Reshaping a nanobody against a viral thioredoxin domain

Let's begin with the surface the binder covers. The target is a thioredoxin domain-containing protein from a viral metagenome, and our sequence may be just one domain of it. The patch is made of several loops, rich in acidic side chains and bearing a tryptophan, next to a stretch of helix with a phenylalanine and a tyrosine.

Here is the target: MPQPIIEDTISLQAFLDLLKTNQGLIILKFGAEWCGPCKKIEQQVYAGFNQMPMNVQPIIVDVDDSFELYAFLKSKKMVKSIPTLLCYEKGNVSYVPDHVVVGANVDEINTFFQECFNKAKDLLH

And here is the starting nanobody: QVQLQESGGGLVQAGGSLRLSCAASEHIPGVVVKGWFRQAPGKEREFVAAINTKIDDTYYADSVKGRFTISRDNAKRTQYLQMSSLKPEDTAVYYCAAKLVSRTRRPPRKFQYWGQGTQVTVSS

Modelled complex:
């Protein structure tokens, strides 16, 4: 039973605050309405989020709306293109992600979610 | 009433170049993204290019990367699409668009302002 997906506009400060209270994983998916590849993986990403344990907080970041967060991470070279998913593990209070997948490759995204699932399960123990 | 108006379309031979312009009739408060879309006959409108005006970041459809460049001049309330190495498959009506920032889920995350379109035809 995962946490509800956050789809509202999120500020940089709100993201940093979430890292401080992270109980397992925070997973961000960066995309935009106009992004064709983002649309192609949309169902896969929702399915991956919905399979996560209760200690996972999924976040969908629209780069047009949450542009301050996106710009910060891009300036630090943590995000270069969309779609991108980033995962932050409990205890990581920095902007440097623990796991990353870039692009719309189905197998790479499946691998990313499997890694996140395994780590989230480990943290429940 | 704010209107977006495209210009610079026309007929060009394959390998040629065109520069499209899009002017706004007045300032639109809250614009965060300026974009270009295109629609060929019998096809759905597709994304071409966008620029986030707050961070000056640009995005391109794979089909135009390396050939098209989006830019803007805020003082003139104008955005541009420089098209190079044109191909017959680039033939379409080109639309400029502008998107306002959304602070909630209720407003659609869609472009709210659209131009009327300008025809680009690339001959063999």
């Amino acid at each position: 039973m995962p946490q509800p997906i956050i789809e509202d506009t999120i500020s940089l400060q709100a993201f940093l605050d979430l890292l401080k209270t992270n109980q397992g994983l925070i997973i961000l998916k960066f995309g935009a309405e106009w992004c064709g590849p983002c649309k192609k993986i949309e169902q896969q990403v929702y399915a991956g989020f919905n399979q996560m344990p209760m200690n996972v907080q999924p976040i969908i970041v629209d780069v047009d709306d949450s542009f301050e967060l996106y710009a910060f991470l891009k300036s630090k070279k943590m995000v270069k293109s969309i779609p991108t998913l980033l995962c932050y593990e409990k205890g990581n209070v920095s902007y440097v992600p623990d796991h990353v997948v870039v692009g719309a490759n189905v197998d790479e995204i499946n691998t990313f979610f499997q890694e996140c699932f395994n780590k989230a399960k480990d943290l429940l123990h | 009433q704010v209107q977006l108006q495209e210009s610079g379309g026309g007929l060009v031979q394959a390998g040629g170049s065109l520069r499209l312009s899009c002017a706004a009739s007045e300032h639109i408060p809250g614009v965060v993204v300026k974009g270009w879309f295109r629609q060929a006959p019998g096809k759905e409108r597709e994304f071409v290019a966008a620029i986030n005006t707050k961070i000056d970041d640009t995005y391109y459809a794979d089909s135009v990367k390396g050939r098209f460049t989006i830019s803007r001049d805020n003082a003139k309330r104008t955005q541009y699409l420089q098209m190079s190495s044109l191909k017959p498959e680039d033939t379409a009506v080109y639309y400029c668009a502008a998107k306002l920032v959304s602070r909630t889920r209720r407003p659609p995350r869609k472009f709210q302002y659209w131009g009327q379109g300008t025809q680009v035809t690339v001959s063999s």

The structures and outcomes we will discuss come from a structural model, so they are plausible predictions that no experiment has checked. Residues are numbered sequentially along each chain, not by an antibody scheme. In each round, a script makes substitutions in the nanobody, and we compare the result with the baseline, the best design so far.

We start with D57I, in the binder's CDR2 loop. The model cannot place the starting design reliably, so the aspartate has no contacts to describe. The prediction is essentially unchanged, and the baseline stays. The isoleucine does lie against the target's Y70, A71 and K74, but a nonpolar contact here is apparently not enough by itself.

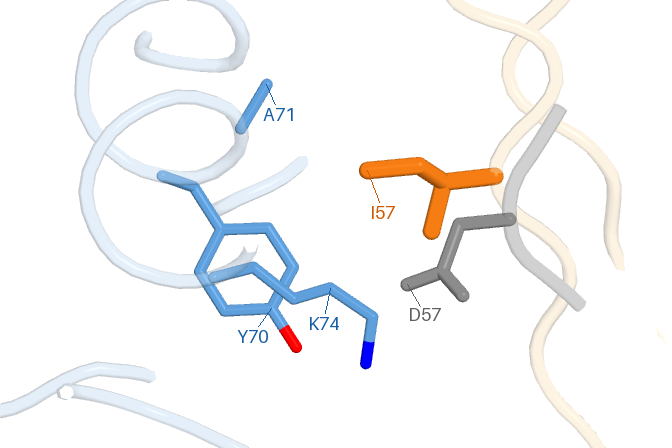
D57I beside target Y70, A71 and K74, with the old side chain in gray, the new one in orange and target residues in blue. Each close-up shows one of several predicted models, with close polar atoms joined by dashes; only those that persist from model to model count as bonds in the text.

Round two pairs I55V in CDR2 with F111L in CDR3, again with no dependable picture of the old residues. This brings a large predicted gain, and both substitutions enter the baseline. V55 rests on the target's Y70 and A71, while L111 makes no lasting contact. The shorter valine may fit the helix better, but we cannot divide the credit.

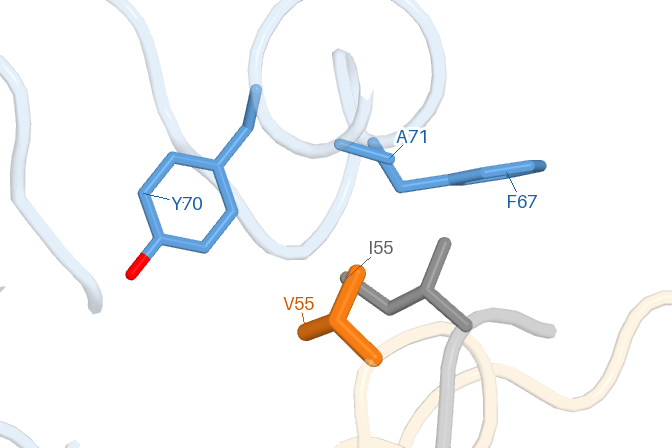
I55V with target F67, Y70 and A71.

Round three is K99L, at a CDR3 lysine that forms a salt bridge with the target's D65. The result is a large predicted loss. The model no longer settles on a binding pose, probably because leucine leaves that aspartate without its positive partner.

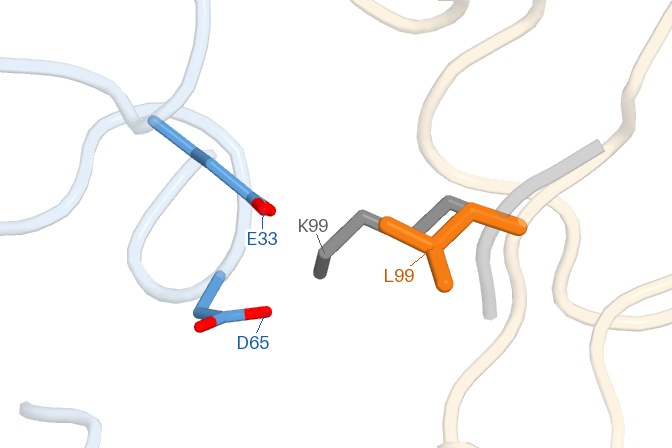
K99L near target E33 and D65, with the variant laid onto the earlier design's pose.

Next come V32L in CDR1 and K54R in CDR2. Both original residues lean on the target's F67, and the valine also touches its D64. Together they give a large predicted loss, with no reliable placement. Each substitution keeps the chemistry but adds bulk, so space around F67 may be tight, though either could be responsible.

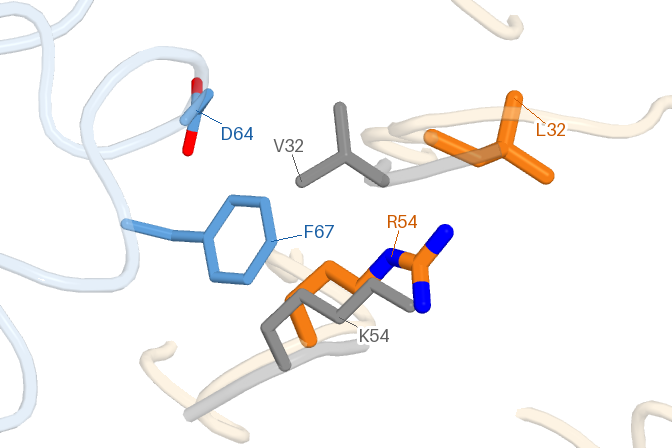
V32L and K54R with target D64 and F67.

Round five returns to D57I. In the present baseline, the aspartate packs against and hydrogen-bonds to the target's Y70, and forms a salt bridge with its K74. This time we get a predicted gain, and I57 is carried forward. Isoleucine gives up the polar contacts but stays against Y70, and elsewhere the binder's R106 picks up a salt bridge with the target's E7. A nonpolar neighbor may suit the tyrosine ring once the rest of the binder is seated. Notice that a substitution's value depends on its background.

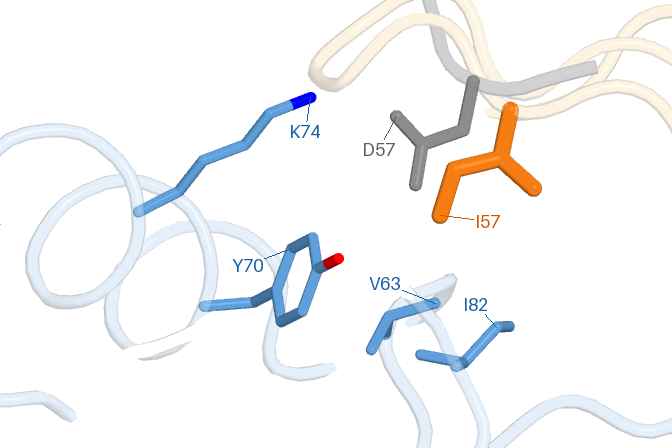
D57I among target V63, Y70, K74 and I82.

Round six reverses a charge with K110E, at a CDR3 position with no persistent target contact. It yields a predicted gain and joins the baseline. The glutamate makes no stable contact either, so the interface offers no explanation.

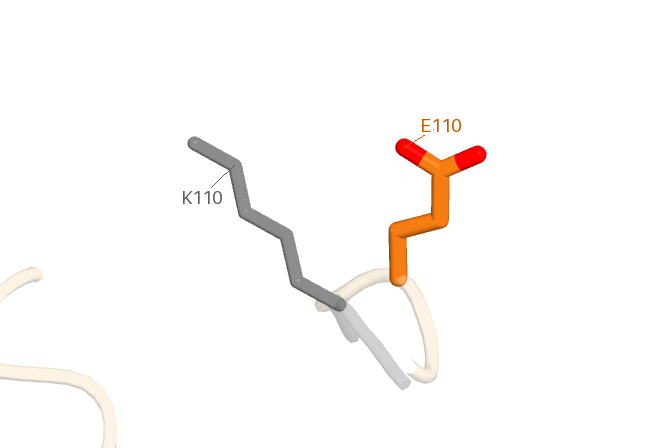
K110E, with no target residue close enough to be drawn.

Now consider Y59K in CDR2 with T104S in CDR3. The tyrosine lies against the target's A32, W34, C35 and D64, and hydrogen-bonds to that aspartate. The threonine only grazes the target's D8. A large predicted loss follows, and the pose becomes uncertain. Y59K is the likelier cause, since a flexible lysine cannot reproduce a broad ring with a hydroxyl, but this round does not isolate it.

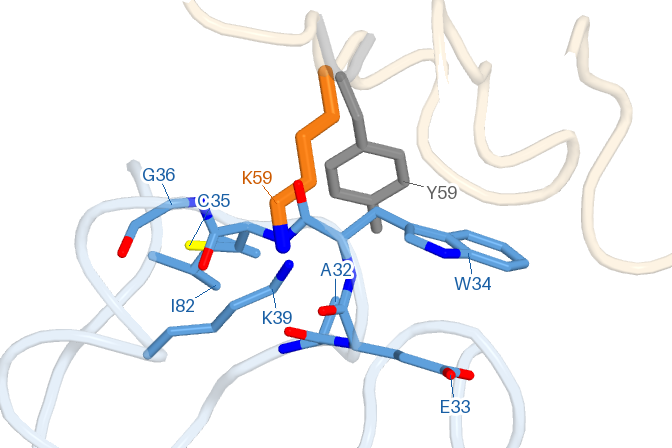
Y59K near target A32, W34, C35 and I82, with the variant laid onto the earlier design's pose.

Round eight tries R109H, at a CDR3 arginine that makes salt bridges with the target's D62 and D65. The prediction holds about level, so we keep the baseline. Histidine merely brushes the target's E33. Those salt bridges therefore look dispensable, however attractive they seem in a structure.

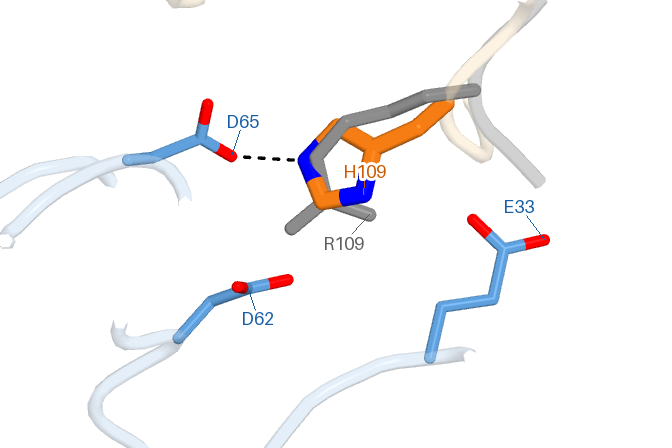
R109H with target E33, D62 and D65.

In round nine, K54L replaces the CDR2 lysine that rests on the target's F67. Here the model gives a large predicted loss. Leucine still touches F67, but the binder shifts. Its N52 loses hydrogen bonds to the target's V63 backbone and D64, and its V32 leaves D64. New packing, of binder F47, I57 and Y59 on target C35, F67 and V63 respectively, does not compensate. Lysine's slender, unbranched chain, perhaps along with its charge, seems to support the original seating.

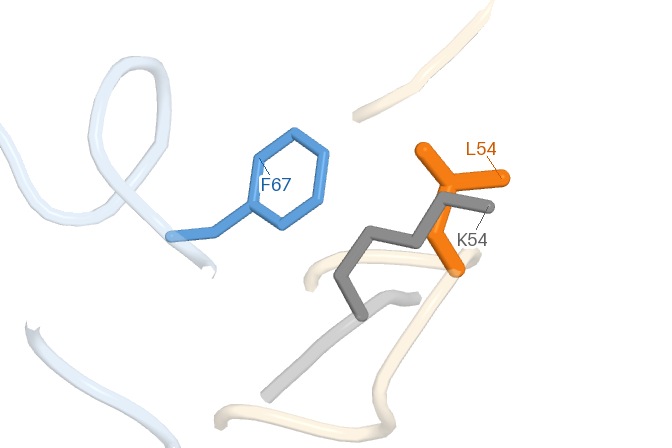
K54L against target F67.

Round ten is R106I. This CDR3 arginine forms salt bridges with the target's E7 and E42 and a hydrogen bond with its Y46. The substitution costs us a large predicted loss. Isoleucine finds no steady partner, the binder's S102 loses its backbone hydrogen bonds to the target's T9 and D65, and the binder's R109 parts from the target's D62. The arginine probably helps hold CDR3 against this acidic region.

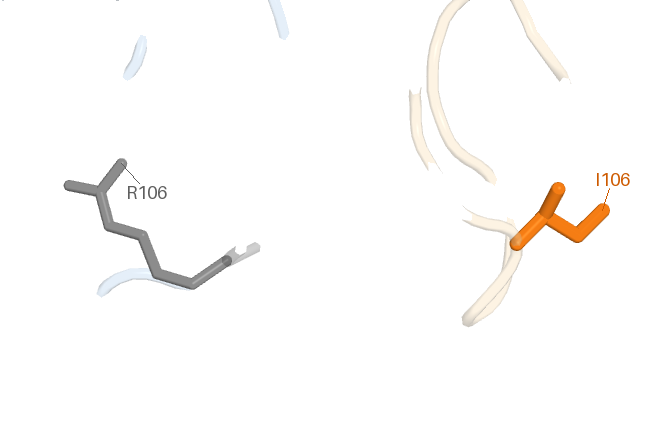
R106I, with the old binder laid onto the new pose and no target residue close enough to be drawn.

Round eleven combines N52L with R109H. The CDR2 asparagine hydrogen-bonds to the target's V63 backbone and to D64, while the arginine pairs with the target's D62 and D65. We see a large predicted loss, and no trustworthy pose remains. Because R109H alone was neutral on this same baseline, suspicion falls on N52L. Leucine is close to asparagine in size, but its side chain cannot make hydrogen bonds.

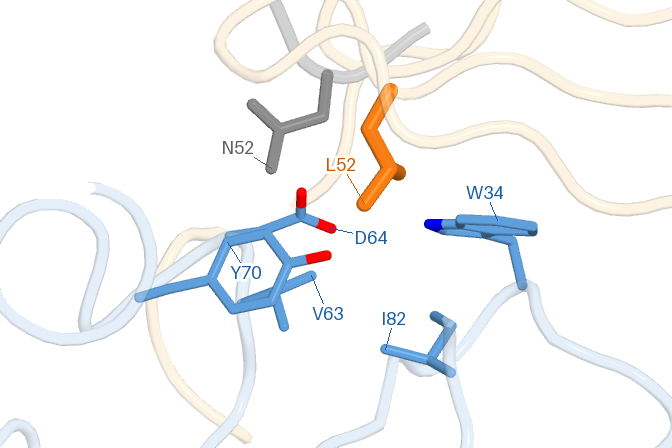
N52L among target W34, V63, D64, Y70 and I82.

Then we put rings into CDR3, with V101H, S102Y and R103Y. The valine packs against the target's D65 and F67. The serine's backbone hydrogen-bonds to target T9 and D65, and the arginine's backbone bonds to that of T9. The set produces a large predicted loss. H101 retains only F67, Y102 scarcely reaches T9, and Y103 has no lasting contact. Even backbone bonds can depend on side chains, and the rings may keep the loop from lying close.

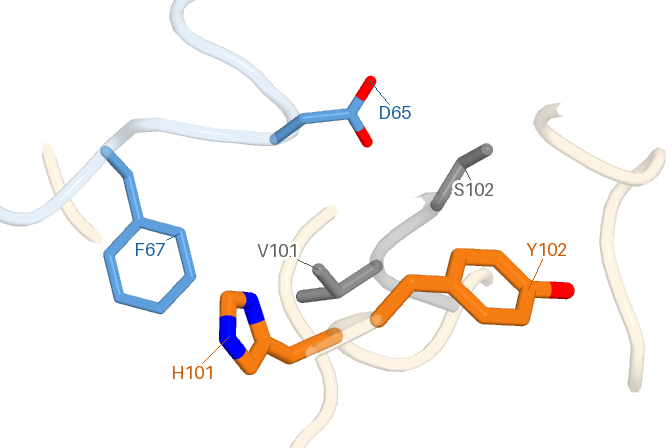
V101H and S102Y with target D65 and F67.

Round thirteen makes V32L, V55I and I57A. The binder's V32 touches the target's D64 and F67, V55 sits on its Y70 and A71, and I57 on its Y70. This is a large predicted loss, and the model cannot place the variant with confidence. Positions 32 and 55 grow while 57 shrinks, which may spoil the fit along the helix. That agrees with earlier rounds without singling out any substitution.

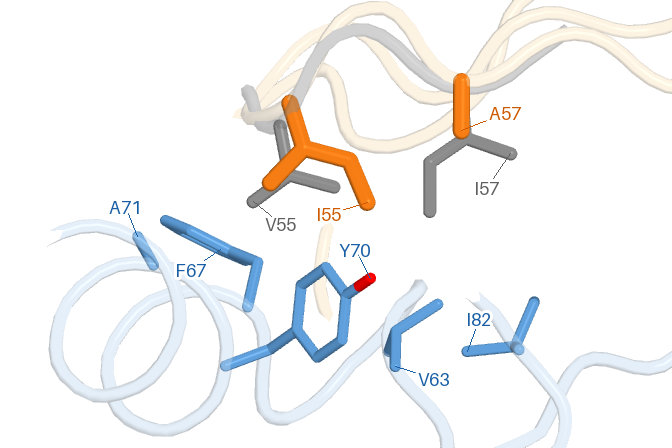
V55I and I57A near target F67, Y70, A71 and I82, with the variant laid onto the earlier design's pose.

Round fourteen brings T53W in CDR2, with L100V and V101P in CDR3. The threonine has no regular target contact, the leucine just skims the target's D65, and the valine packs against its D65 and F67. The outcome is a predicted gain, and all three go into the baseline. P101 keeps the valine's contacts, while W53 and V100 make no steady ones. The binder's V32 even leaves the target's D64, and its V33 leaves the target's W34. Proline might stiffen the loop in a useful shape, but the contacts do not explain the gain or assign it to one substitution.

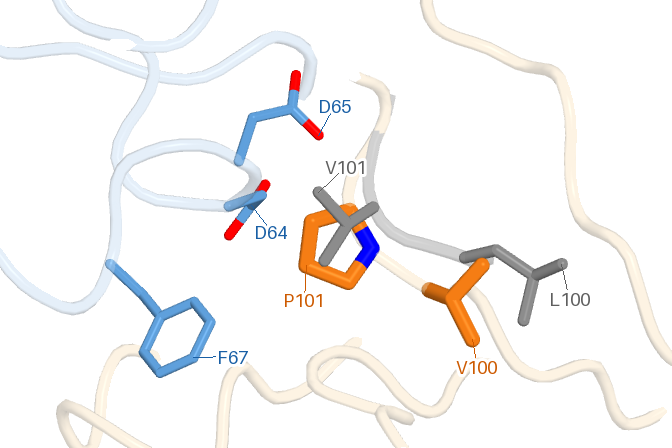
V101P and L100V with target D64, D65 and F67.

Round fifteen stays in CDR3, with S102R, R103F and L111R. The serine and arginine still make their backbone bonds, both to the target's T9 and the serine also to its D65. L111 now rests on the target's W34. What we get is a large predicted loss, despite many new contacts. R102 reaches the target's E7 backbone, D62 and D65, F103 bonds to and lies against D65, and R111 forms a salt bridge with the target's E33. But the T9 bonds are gone and the pose moves. The binder's N52 and V55 turn to the target's F67, giving up the hydrogen bonds to V63 and D64 and the packing on Y70. Extra salt bridges apparently cannot repay that displacement.

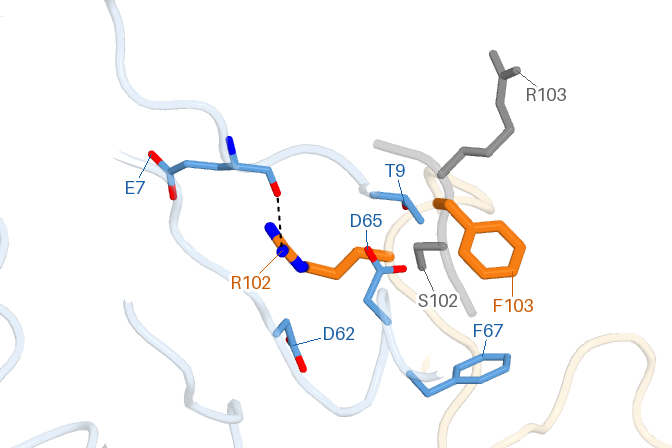
S102R and R103F with target E7, T9, D62, D65 and F67.

Round sixteen changes the binder's neighbors of the target's W34, through Y59Q, R109F and L111F. The tyrosine still spans the target's A32, W34, C35 and D64. The arginine now lies along W34 and E33, forming a salt bridge with the latter, and the leucine touches W34. Again there is a large predicted loss, with no settled pose. Losing the tyrosine ring is a plausible cause, as in round seven, though the new phenylalanines might also crowd the tryptophan.

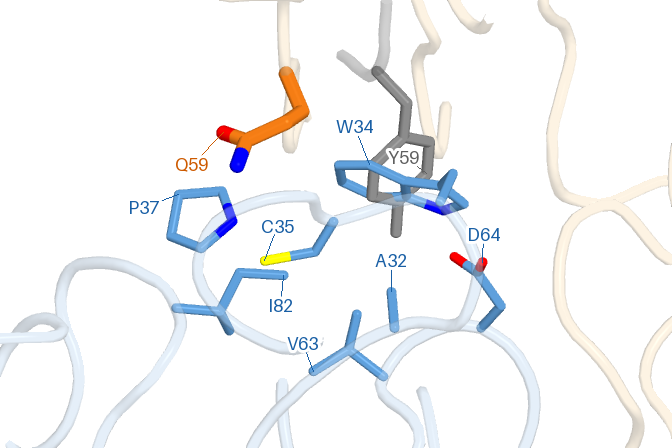
Y59Q among target A32, W34, C35, V63, D64 and I82.

We revisit R109H alone in round seventeen, with the arginine now against the target's E33 and W34. There is no appreciable predicted change, and the baseline stands. Histidine only grazes E33, so the arginine seems to contribute little in this arrangement too.

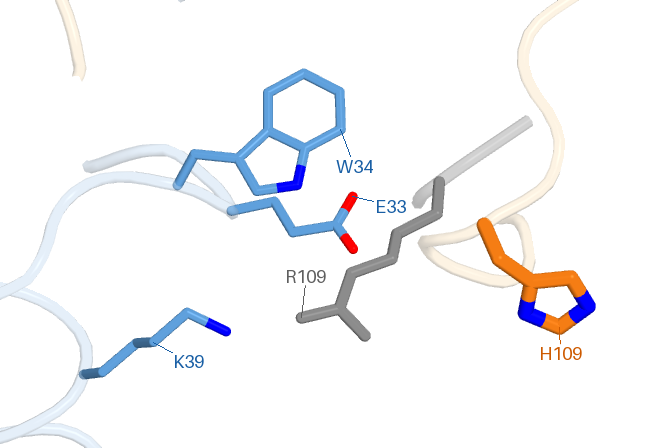
R109H with target E33, W34 and K39.

Round eighteen combines K54Y, V55A and K99L. K54 rests on the target's F67. V55 packs on its Y70 and A71 and makes a backbone hydrogen bond to its K74, and K99 pairs with its D65. The combination ends in a large predicted loss, without a dependable pose. K99L did that alone on an earlier baseline, so we learn little about the other two substitutions.

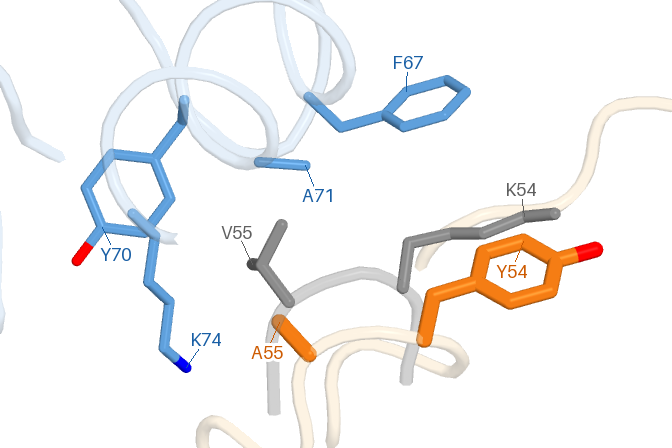
V55A and K54Y near target F67, Y70, A71 and K74, with the variant laid onto the earlier design's pose.

The best design overall is therefore the one from round fourteen, carrying T53W, I55V, D57I, L100V, V101P, K110E and F111L. It represents a large predicted gain over the start, and its modelled interface is confident.

Here is its sequence: QVQLQESGGGLVQAGGSLRLSCAASEHIPGVVVKGWFRQAPGKEREFVAAINWKVDITYYADSVKGRFTISRDNAKRTQYLQMSSLKPEDTAVYYCAAKVPSRTRRPPRELQYWGQGTQVTVSS

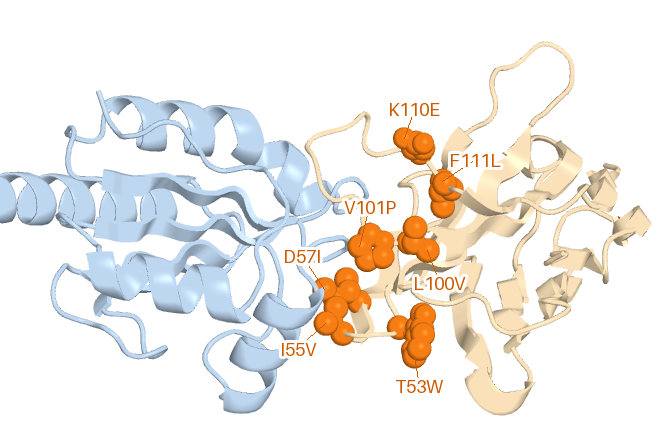
The whole final complex, with the target in pale blue, the binder in pale orange and side chains that differ from the start as orange spheres.

So what does this target want? Along its helix, the predictions favor modest nonpolar side chains: binder V55 and I57 on target Y70, and binder V32 and P101 on target F67, joined by the slender K54. Around the target's W34, they favor keeping the binder's Y59 ring, with framework F37 and F47, A50 and L111 completing the packing.

At the acidic loops, they favor precisely placed polar groups. Keep the binder's N52 for target V63 and D64, its K99 for target D65, and the backbone of S102 and R103 against target T9. Keep R106 as well, whose replacement was costly, although R105 is the arginine that meets the target's E7 in the final model. Binder position 109 is more forgiving and tolerates histidine.

The predictions argue against nonpolar replacements at binder positions 52, 54, 99 and 106. Less certainly, since these substitutions came in groups, they argue against removing the ring at 59 or adding bulk at 32, 55 and 101 to 103. Above all, they favor preserving how the binder sits over collecting new contacts.